The target is the FZ domain of human Frizzled-9.

Target sequence: RGAAPCQAVEIPMCRGIGYNLTRMPNLLGHTSQGEAAAELAEFAPLVQYGCHSHLRFFLCSLYAPMCTDQVSTPIPACRPMCEQARLRCAPIMEQFNFGWPDSLDCARLPTRNDPHALCMEA

Starting nanobody sequence: QWQLVESGGGLVQAGGSLRLSCTASGFTVRDYPMGWYRQTAGNEREWVAFILLNGDTIYADSVKGRFTISRDNAKNTVYLQMNSLKPEDTAVYYCAAAKGNRLPGSWGQGTPVTVSS

Here is the predicted structure of the unmutated complex.
Amino acid sequence: RGAAPCQAVEIPMCRGIGYNLTRMPNLLGHTSQGEAAAELAEFAPLVQYGCHSHLRFFLCSLYAPMCTDQVSTPIPACRPMCEQARLRCAPIMEQFNFGWPDSLDCARLPTRNDPHALCMEA
Amino acid sequence: QWQLVESGGGLVQAGGSLRLSCTASGFTVRDYPMGWYRQTAGNEREWVAFILLNGDTIYADSVKGRFTISRDNAKNTVYLQMNSLKPEDTAVYYCAAAKGNRLPGSWGQGTPVTVSS
């Protein structure tokens, strides 16, 4: 069996980010939105701090990646979006005693012009 | 071994105020980011307020302007001053210290707050 069906975005942090459908598993290995939401909630203070204007969108693009019936795989953020989030937020994360997670390694994401993978740009 | 003990909760009418306290033992509150979280029955804990290592404070939108987090290093205690309380603030309140790369390593027993209409 190929693609899992799209499901409505149910994660509270990810309401109103520009798309309404997602698919599991995500690139982080979560098999349900509940599992993803639990981990994503740990970022709430950082998102509220406002180190980067697109941090919420970036995180949501990984934890609840966009799903469309026109593409068989989830569509994550492009690598430059991750790199900007890390650049702007990593310095303040020391004040939260909270390092950039290994699971969010930007090298895992497609470049914007990757012929084999779609991804979202800011 | 470290411990966090929350106190100061109770029953209060809407519009009222409470001051919560969180006393630490086994570690110094100055050395960690400290936060308050709350939980209603059947729901996951939600972040309320945080005081960072550099002393900056941040608040969830639902409490901004009404709640104030502070730290008294001499008493090894963190406070949450809660003003203009609403029934939606009814929850068990927990304090926590961030450890390593993850927010809270352990939770105290919490202190219940009930805001009546």

All structures here are predicted, and each verdict on binding is computed from them rather than measured.

## Mutant 1

Q: In the binder's CDR2, I58 rests on target P45, Y49 and F96, and D56 grazes Y49. In CDR3, L103 skims target E42 and F96. What does D56K/I58V/L103I do?

A: It ranks level with the start, which remains the running best. V58 trades target P45 for Q48, K56 still grazes Y49, and I103 settles against F96 and F98. CDR3 also rearranges its hydrogen bonds, so gains and losses may cancel.

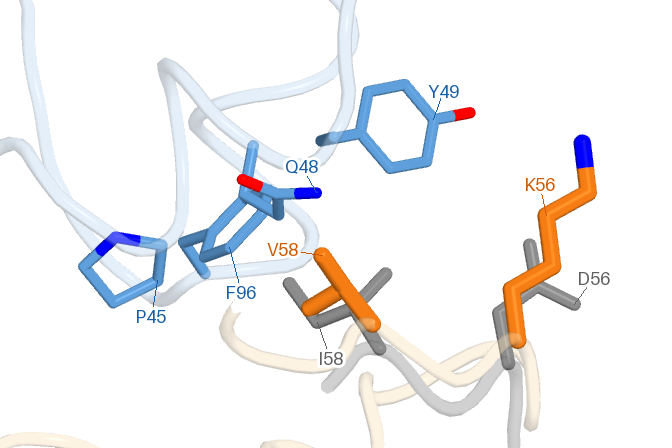
I58V and D56K near target P45, Q48, Y49 and F96, with old side chains gray, new ones orange and target residues blue. Dashes in these pictures mark polar contacts in a single prediction; the text follows the consensus of the predictions, so the two can differ.

## Mutant 2

Q: Binder L52 in CDR2 nestles against target Y49, Q95 and F96. How does L52W fare?

A: It ranks far lower, and the binder cannot be placed reliably. The bulky indole probably does not fit where leucine does.

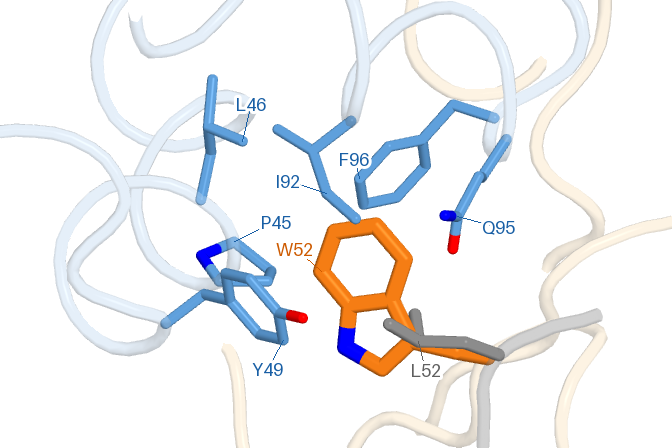
L52W among target P45, L46, Y49, I92, Q95 and F96.

## Mutant 3

Q: What if L52Y replaces the same leucine, between target Y49, Q95 and F96?

A: The calculation strongly disfavors it, again without a trustworthy pose. Together, the two aromatic mutants suggest that this largely hydrophobic site has limited room.

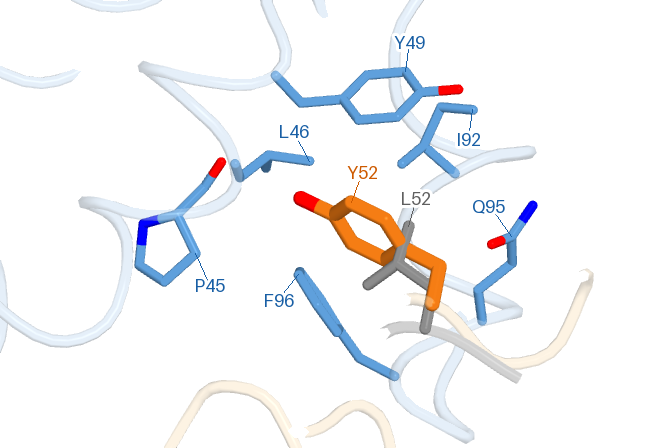
L52Y among target P45, L46, Y49, I92, Q95 and F96.

## Mutant 4

Q: G100 in the binder's CDR3 brushes target N97 and F98. What follows from G100S?

A: The modelled interaction is essentially unchanged, and the mutation is not kept. S100 makes only faint contact with target N97, while binder L52 picks up target I92. The added hydroxyl seems to find no partner.

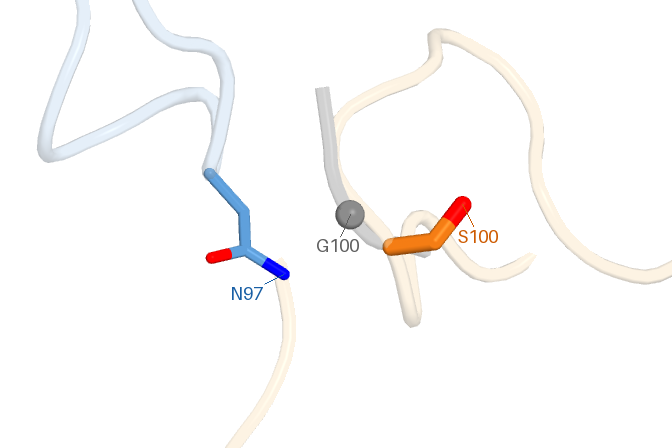
G100S beside target N97.

## Mutant 5

Q: Binder R30 in CDR1 has no lasting target contact. In CDR3, A98 makes a backbone hydrogen bond to target N97, which K99 grazes. How does R30G/A98S/K99R compare?

A: It is neither favored nor disfavored, so the start stays. S98 keeps the N97 bond and adds one to the backbone of target F96, and binder G100 bonds to the N97 backbone. These bonds may only repay the cost of displacing water.

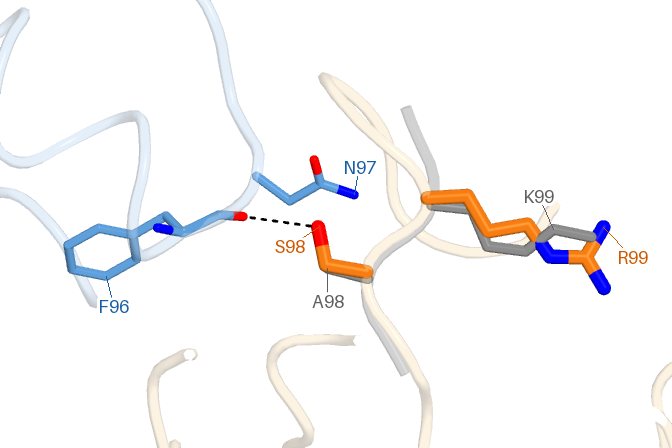
A98S and K99R near target F96 and N97.

## Mutant 6

Q: D56 in the binder's CDR2 lightly touches target Y49. What is the effect of D56G?

A: This mutant is expected to be a weaker binder. G56 has no steady contact, binder L52 loses target Y49, and binder N101 loses its bond to target G99, although binder R102 gains packing on target E42, F43 and F98. Glycine may loosen the loop that positions L52.

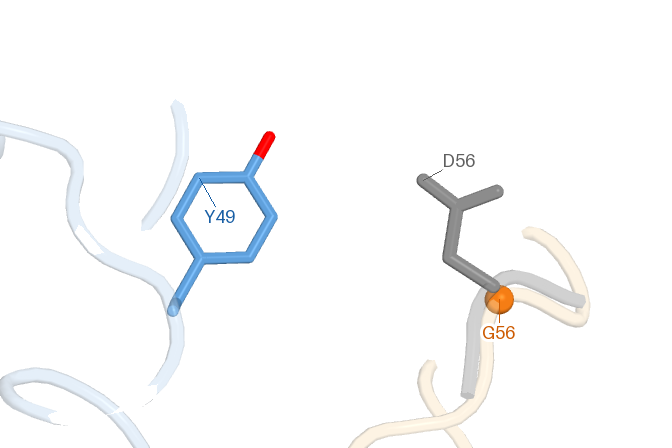
D56G beside target Y49.

## Mutant 7

Q: Binder K99 in CDR3 only skims target N97. What does K99R do alone?

A: The ranking hardly moves, and lysine stays. R99 is just as peripheral, though binder G100 gains a backbone bond with target N97 and binder N101 leans on target G99. Exchanging positive side chains at the rim apparently matters little.

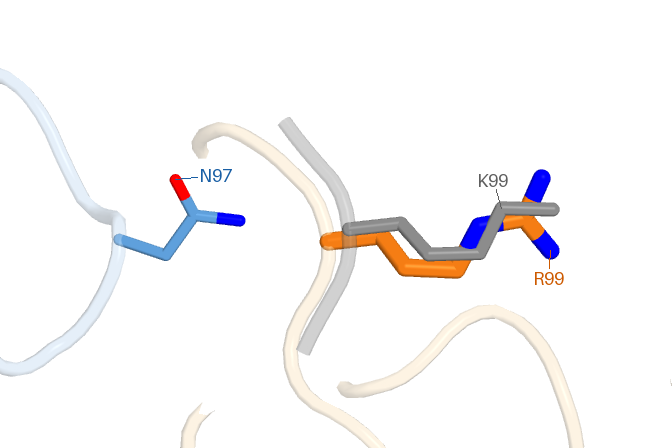
K99R beside target N97.

## Mutant 8

Q: In the binder's CDR2, N54 lies against target Q95 with a backbone hydrogen bond, and the Y59 backbone bonds to target Q48. Binder K99 brushes target N97. Where does N54H/Y59Q/K99Y rank?

A: It ranks lower than the running best. All three new residues preserve the old contacts, but binder L52 loses target Y49. That loss may contribute, though no single mutation can be blamed.

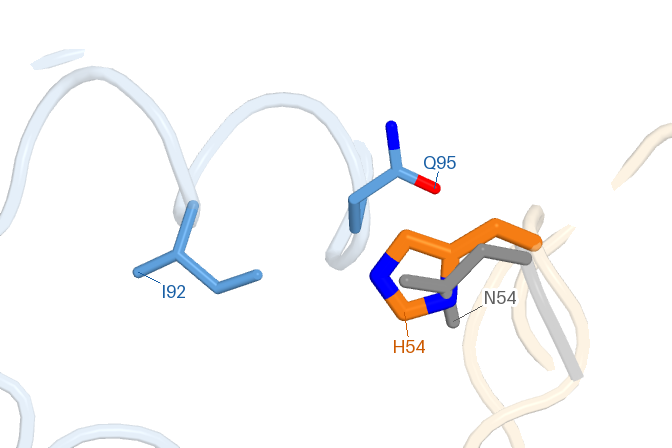
N54H near target I92 and Q95.

## Mutant 9

Q: Binder I58 in CDR2 sits against target P45, Y49 and F96. What does I58V do alone?

A: The modelled interaction gets slightly stronger, making this the running best. V58 contacts target Q48, Y49 and F96, and binder D56 now hydrogen-bonds to Y49. The shorter side chain may let CDR2 seat more comfortably, a benefit perhaps masked by the other mutations in mutant 1.

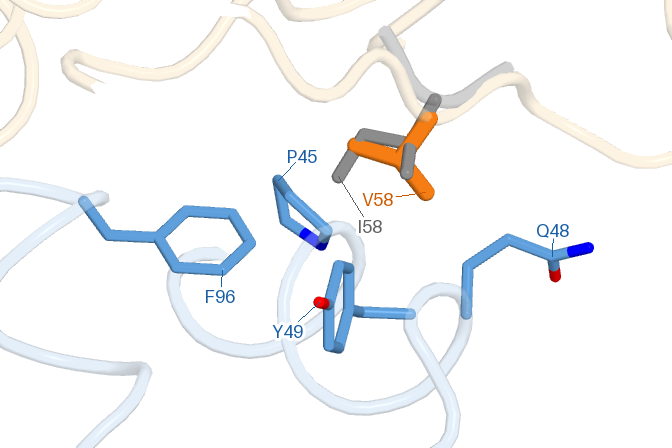
I58V among target P45, Q48, Y49 and F96.

## Mutant 10

Q: Binder Y32 in CDR1 grazes target N97, N54 bonds to and rests on target Q95, and G100 skims target N97 and F98. How does Y32Q/N54M/G100Y fare?

A: It is computed to be unfavorable. Q32 and M54 make no steady contact, and Y100 only brushes N97. Binder P33 shifts from target F96 and N97 to Q95, and binder L53 exchanges its backbone-to-backbone bond with Q95 for a different hydrogen bond. The fit around Q95 seems disturbed, but the mutations cannot be separated.

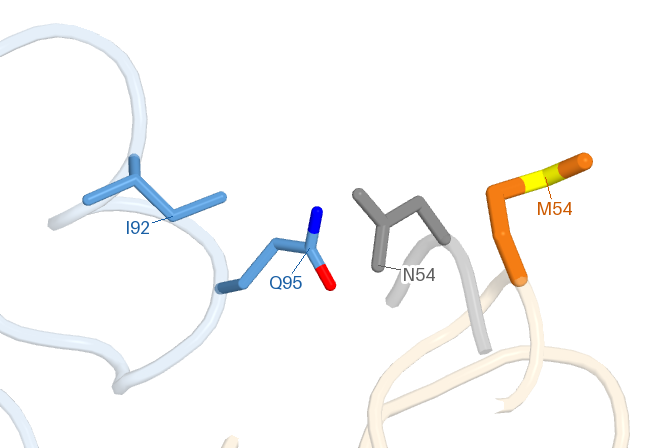
N54M near target I92 and Q95.

## Mutant 11

Q: Binder P33 in CDR1 lies on target F96 and N97. In CDR2, L52 contacts target Y49, I92, Q95 and F96, and L53 pairs its backbone with that of Q95. What happens with P33Q/L52V/L53H?

A: A much weaker binder is expected. No dependable pose emerges, so contacts cannot explain the result. Altering three residues around target Q95 and F96 at once plausibly disrupts the center of the interface.

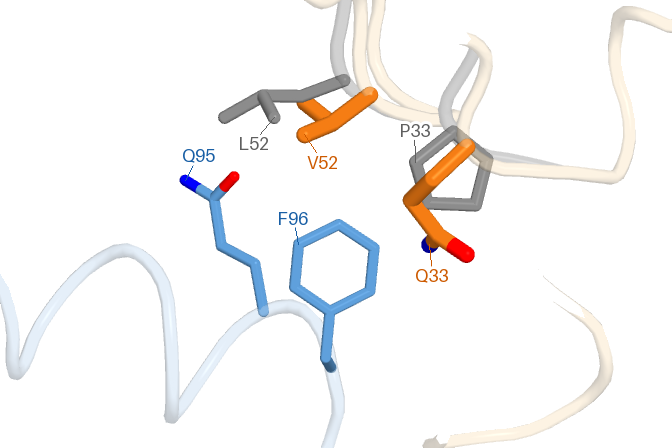
L52V and P33Q near target Q95 and F96, with the old binder laid onto the new pose.

## Mutant 12

Q: Binder L52 contacts target Y49, I92, Q95 and F96. In CDR3, the A98 backbone bonds to target N97, while N101 rests on target F98 and G99 and bonds to the G99 backbone. What happens with L52I/A98S/N101G?

A: The calculation slightly favors it, and all three mutations join the running best. I52 and S98 retain the old contacts, and G101 pairs its backbone with that of N97. Binder R102 gains a salt bridge to target E39 and packing on E42 and F98. Isoleucine likely preserves the aliphatic fit while glycine lets CDR3 adjust, but the credit belongs to the set.

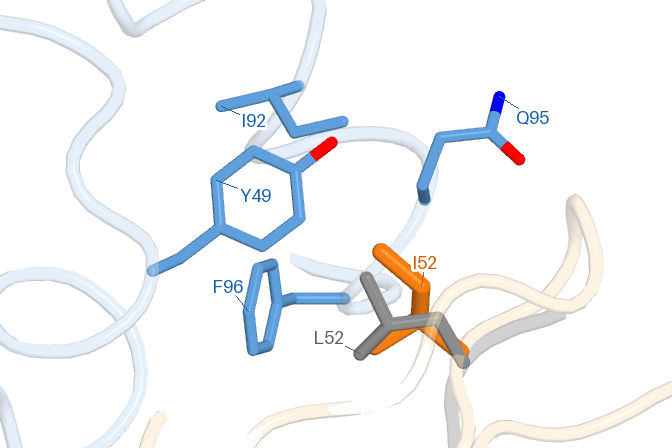
L52I among target Y49, I92, Q95 and F96.

## Mutant 13

Q: Binder S98 in CDR3 bonds through its backbone to target N97. How does S98H compare?

A: It ranks about the same, so serine stays. H98 keeps the bond, which seems indifferent to the side chain. Binder K99 gains a backbone bond to N97, while binder V58, Y59 and R102 lose contacts with target F96, Q48 and E39, respectively.

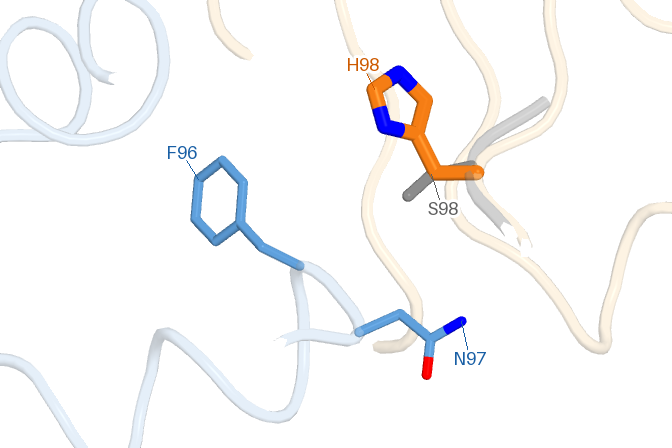
S98H near target F96 and N97.

## Mutant 14

Q: P104 in the binder's CDR3 has no regular contact with the target. What does P104G do?

A: It ranks slightly higher and becomes the running best. G104 also stays clear, but its neighbor L103 gains a backbone bond to target E42 and packing on P45 and F96. Binder F50 loses target P45, and binder R102 loses its E39 salt bridge and E42 packing. Removing proline's rigid ring probably lets L103 reach the surface.

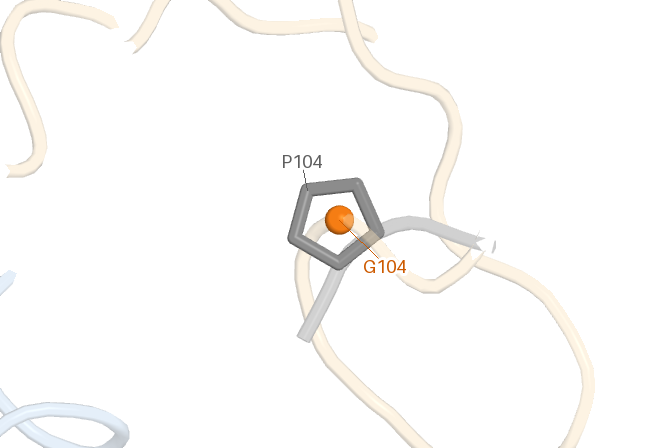
P104G, with no target residue close enough to be drawn.

## Mutant 15

Q: Binder D56 rests on and hydrogen-bonds to target Y49, V58 contacts target Q48, Y49 and F96, and G101 now only brushes target E42, N97, F98 and G99. Where does D56K/V58I/G101N rank?

A: It is computed to be roughly neutral and is not kept. K56 merely grazes Y49, which binder I52 also loses, while I58 keeps valine's partners. N101 regains F98 and the G99 bond, and binder S98 bonds to the F96 backbone. Gains in CDR3 may offset losses in CDR2.

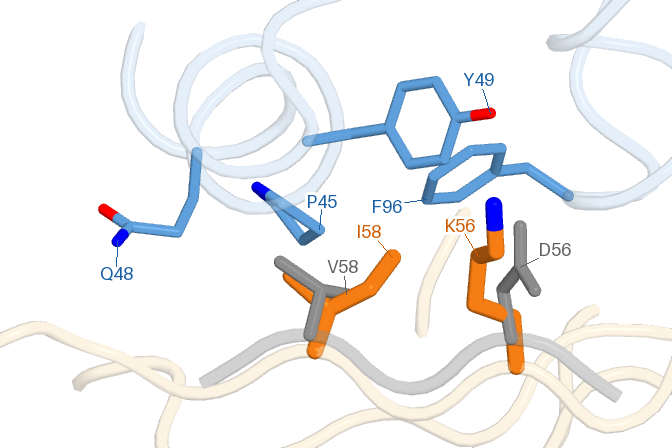
V58I and D56K near target P45, Q48, Y49 and F96.

## Mutant 16

Q: Binder L53 in CDR2 leans on target Q95, and their backbones share a hydrogen bond. What follows from L53T?

A: The modelled interaction holds steady, and leucine stays. T53 keeps the backbone pairing and replaces packing with hydrogen bonds to the Q95 backbone and side chain, apparently an even trade.

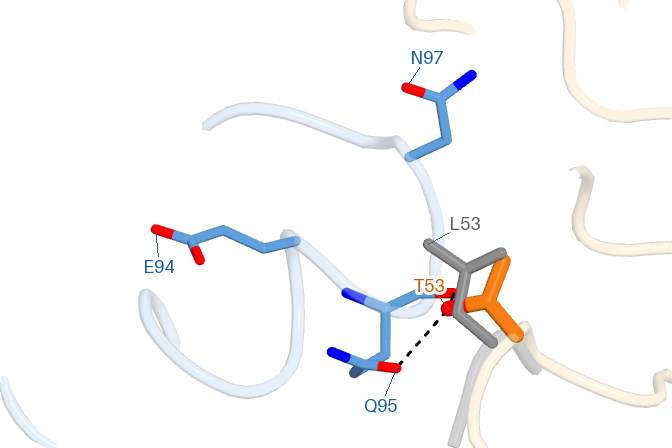
L53T near target E94, Q95 and N97.

## The overall best

The best design is mutant 14, which carries L52I/I58V/A98S/N101G/P104G. Although each step is slight, it ranks far higher than the start. Its interface is predicted with moderate confidence.

Final sequence: QWQLVESGGGLVQAGGSLRLSCTASGFTVRDYPMGWYRQTAGNEREWVAFIILNGDTVYADSVKGRFTISRDNAKNTVYLQMNSLKPEDTAVYYCAASKGGRLGGSWGQGTPVTVSS

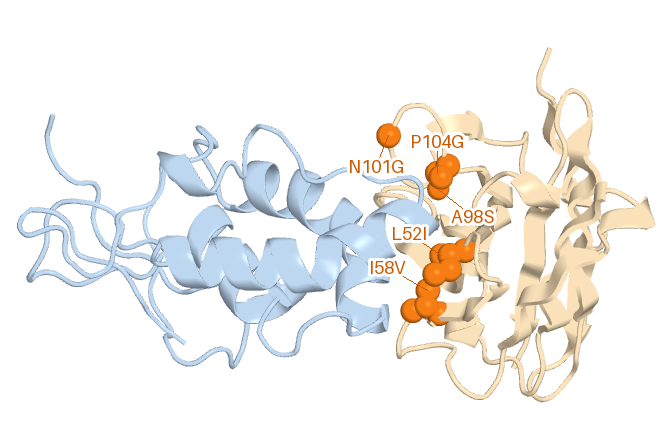
The final complex, with the target pale blue, the binder pale orange and side chains that differ from the start as orange spheres.

## What this target wants

The predictions favor a binder that surrounds target F96 with hydrophobic side chains, here P33, F50, I52, V58 and L103. Binder position 52 suits leucine or isoleucine, and valine has a slight edge at 58 when tested alone. Framework W47 covers target A44, P45 and Q48.

Polar contacts ring this core. Binder L53 and N54 bond to target Q95, Y59 and D61 to target Q48, D56 to target Y49, and S98 to target N97, while binder R102 forms a salt bridge with target E42. Many of these bonds use the binder's backbone, which may explain why threonine is tolerated at 53 and histidine at 98. At 104, glycine is slightly favored over proline.

The predictions most strongly disfavor tryptophan or tyrosine at binder position 52 and the combination P33Q/L52V/L53H. They also disfavor glycine at 56 and both combinations that replace N54, so keeping P33 and N54 is the cautious choice, though neither is tested alone.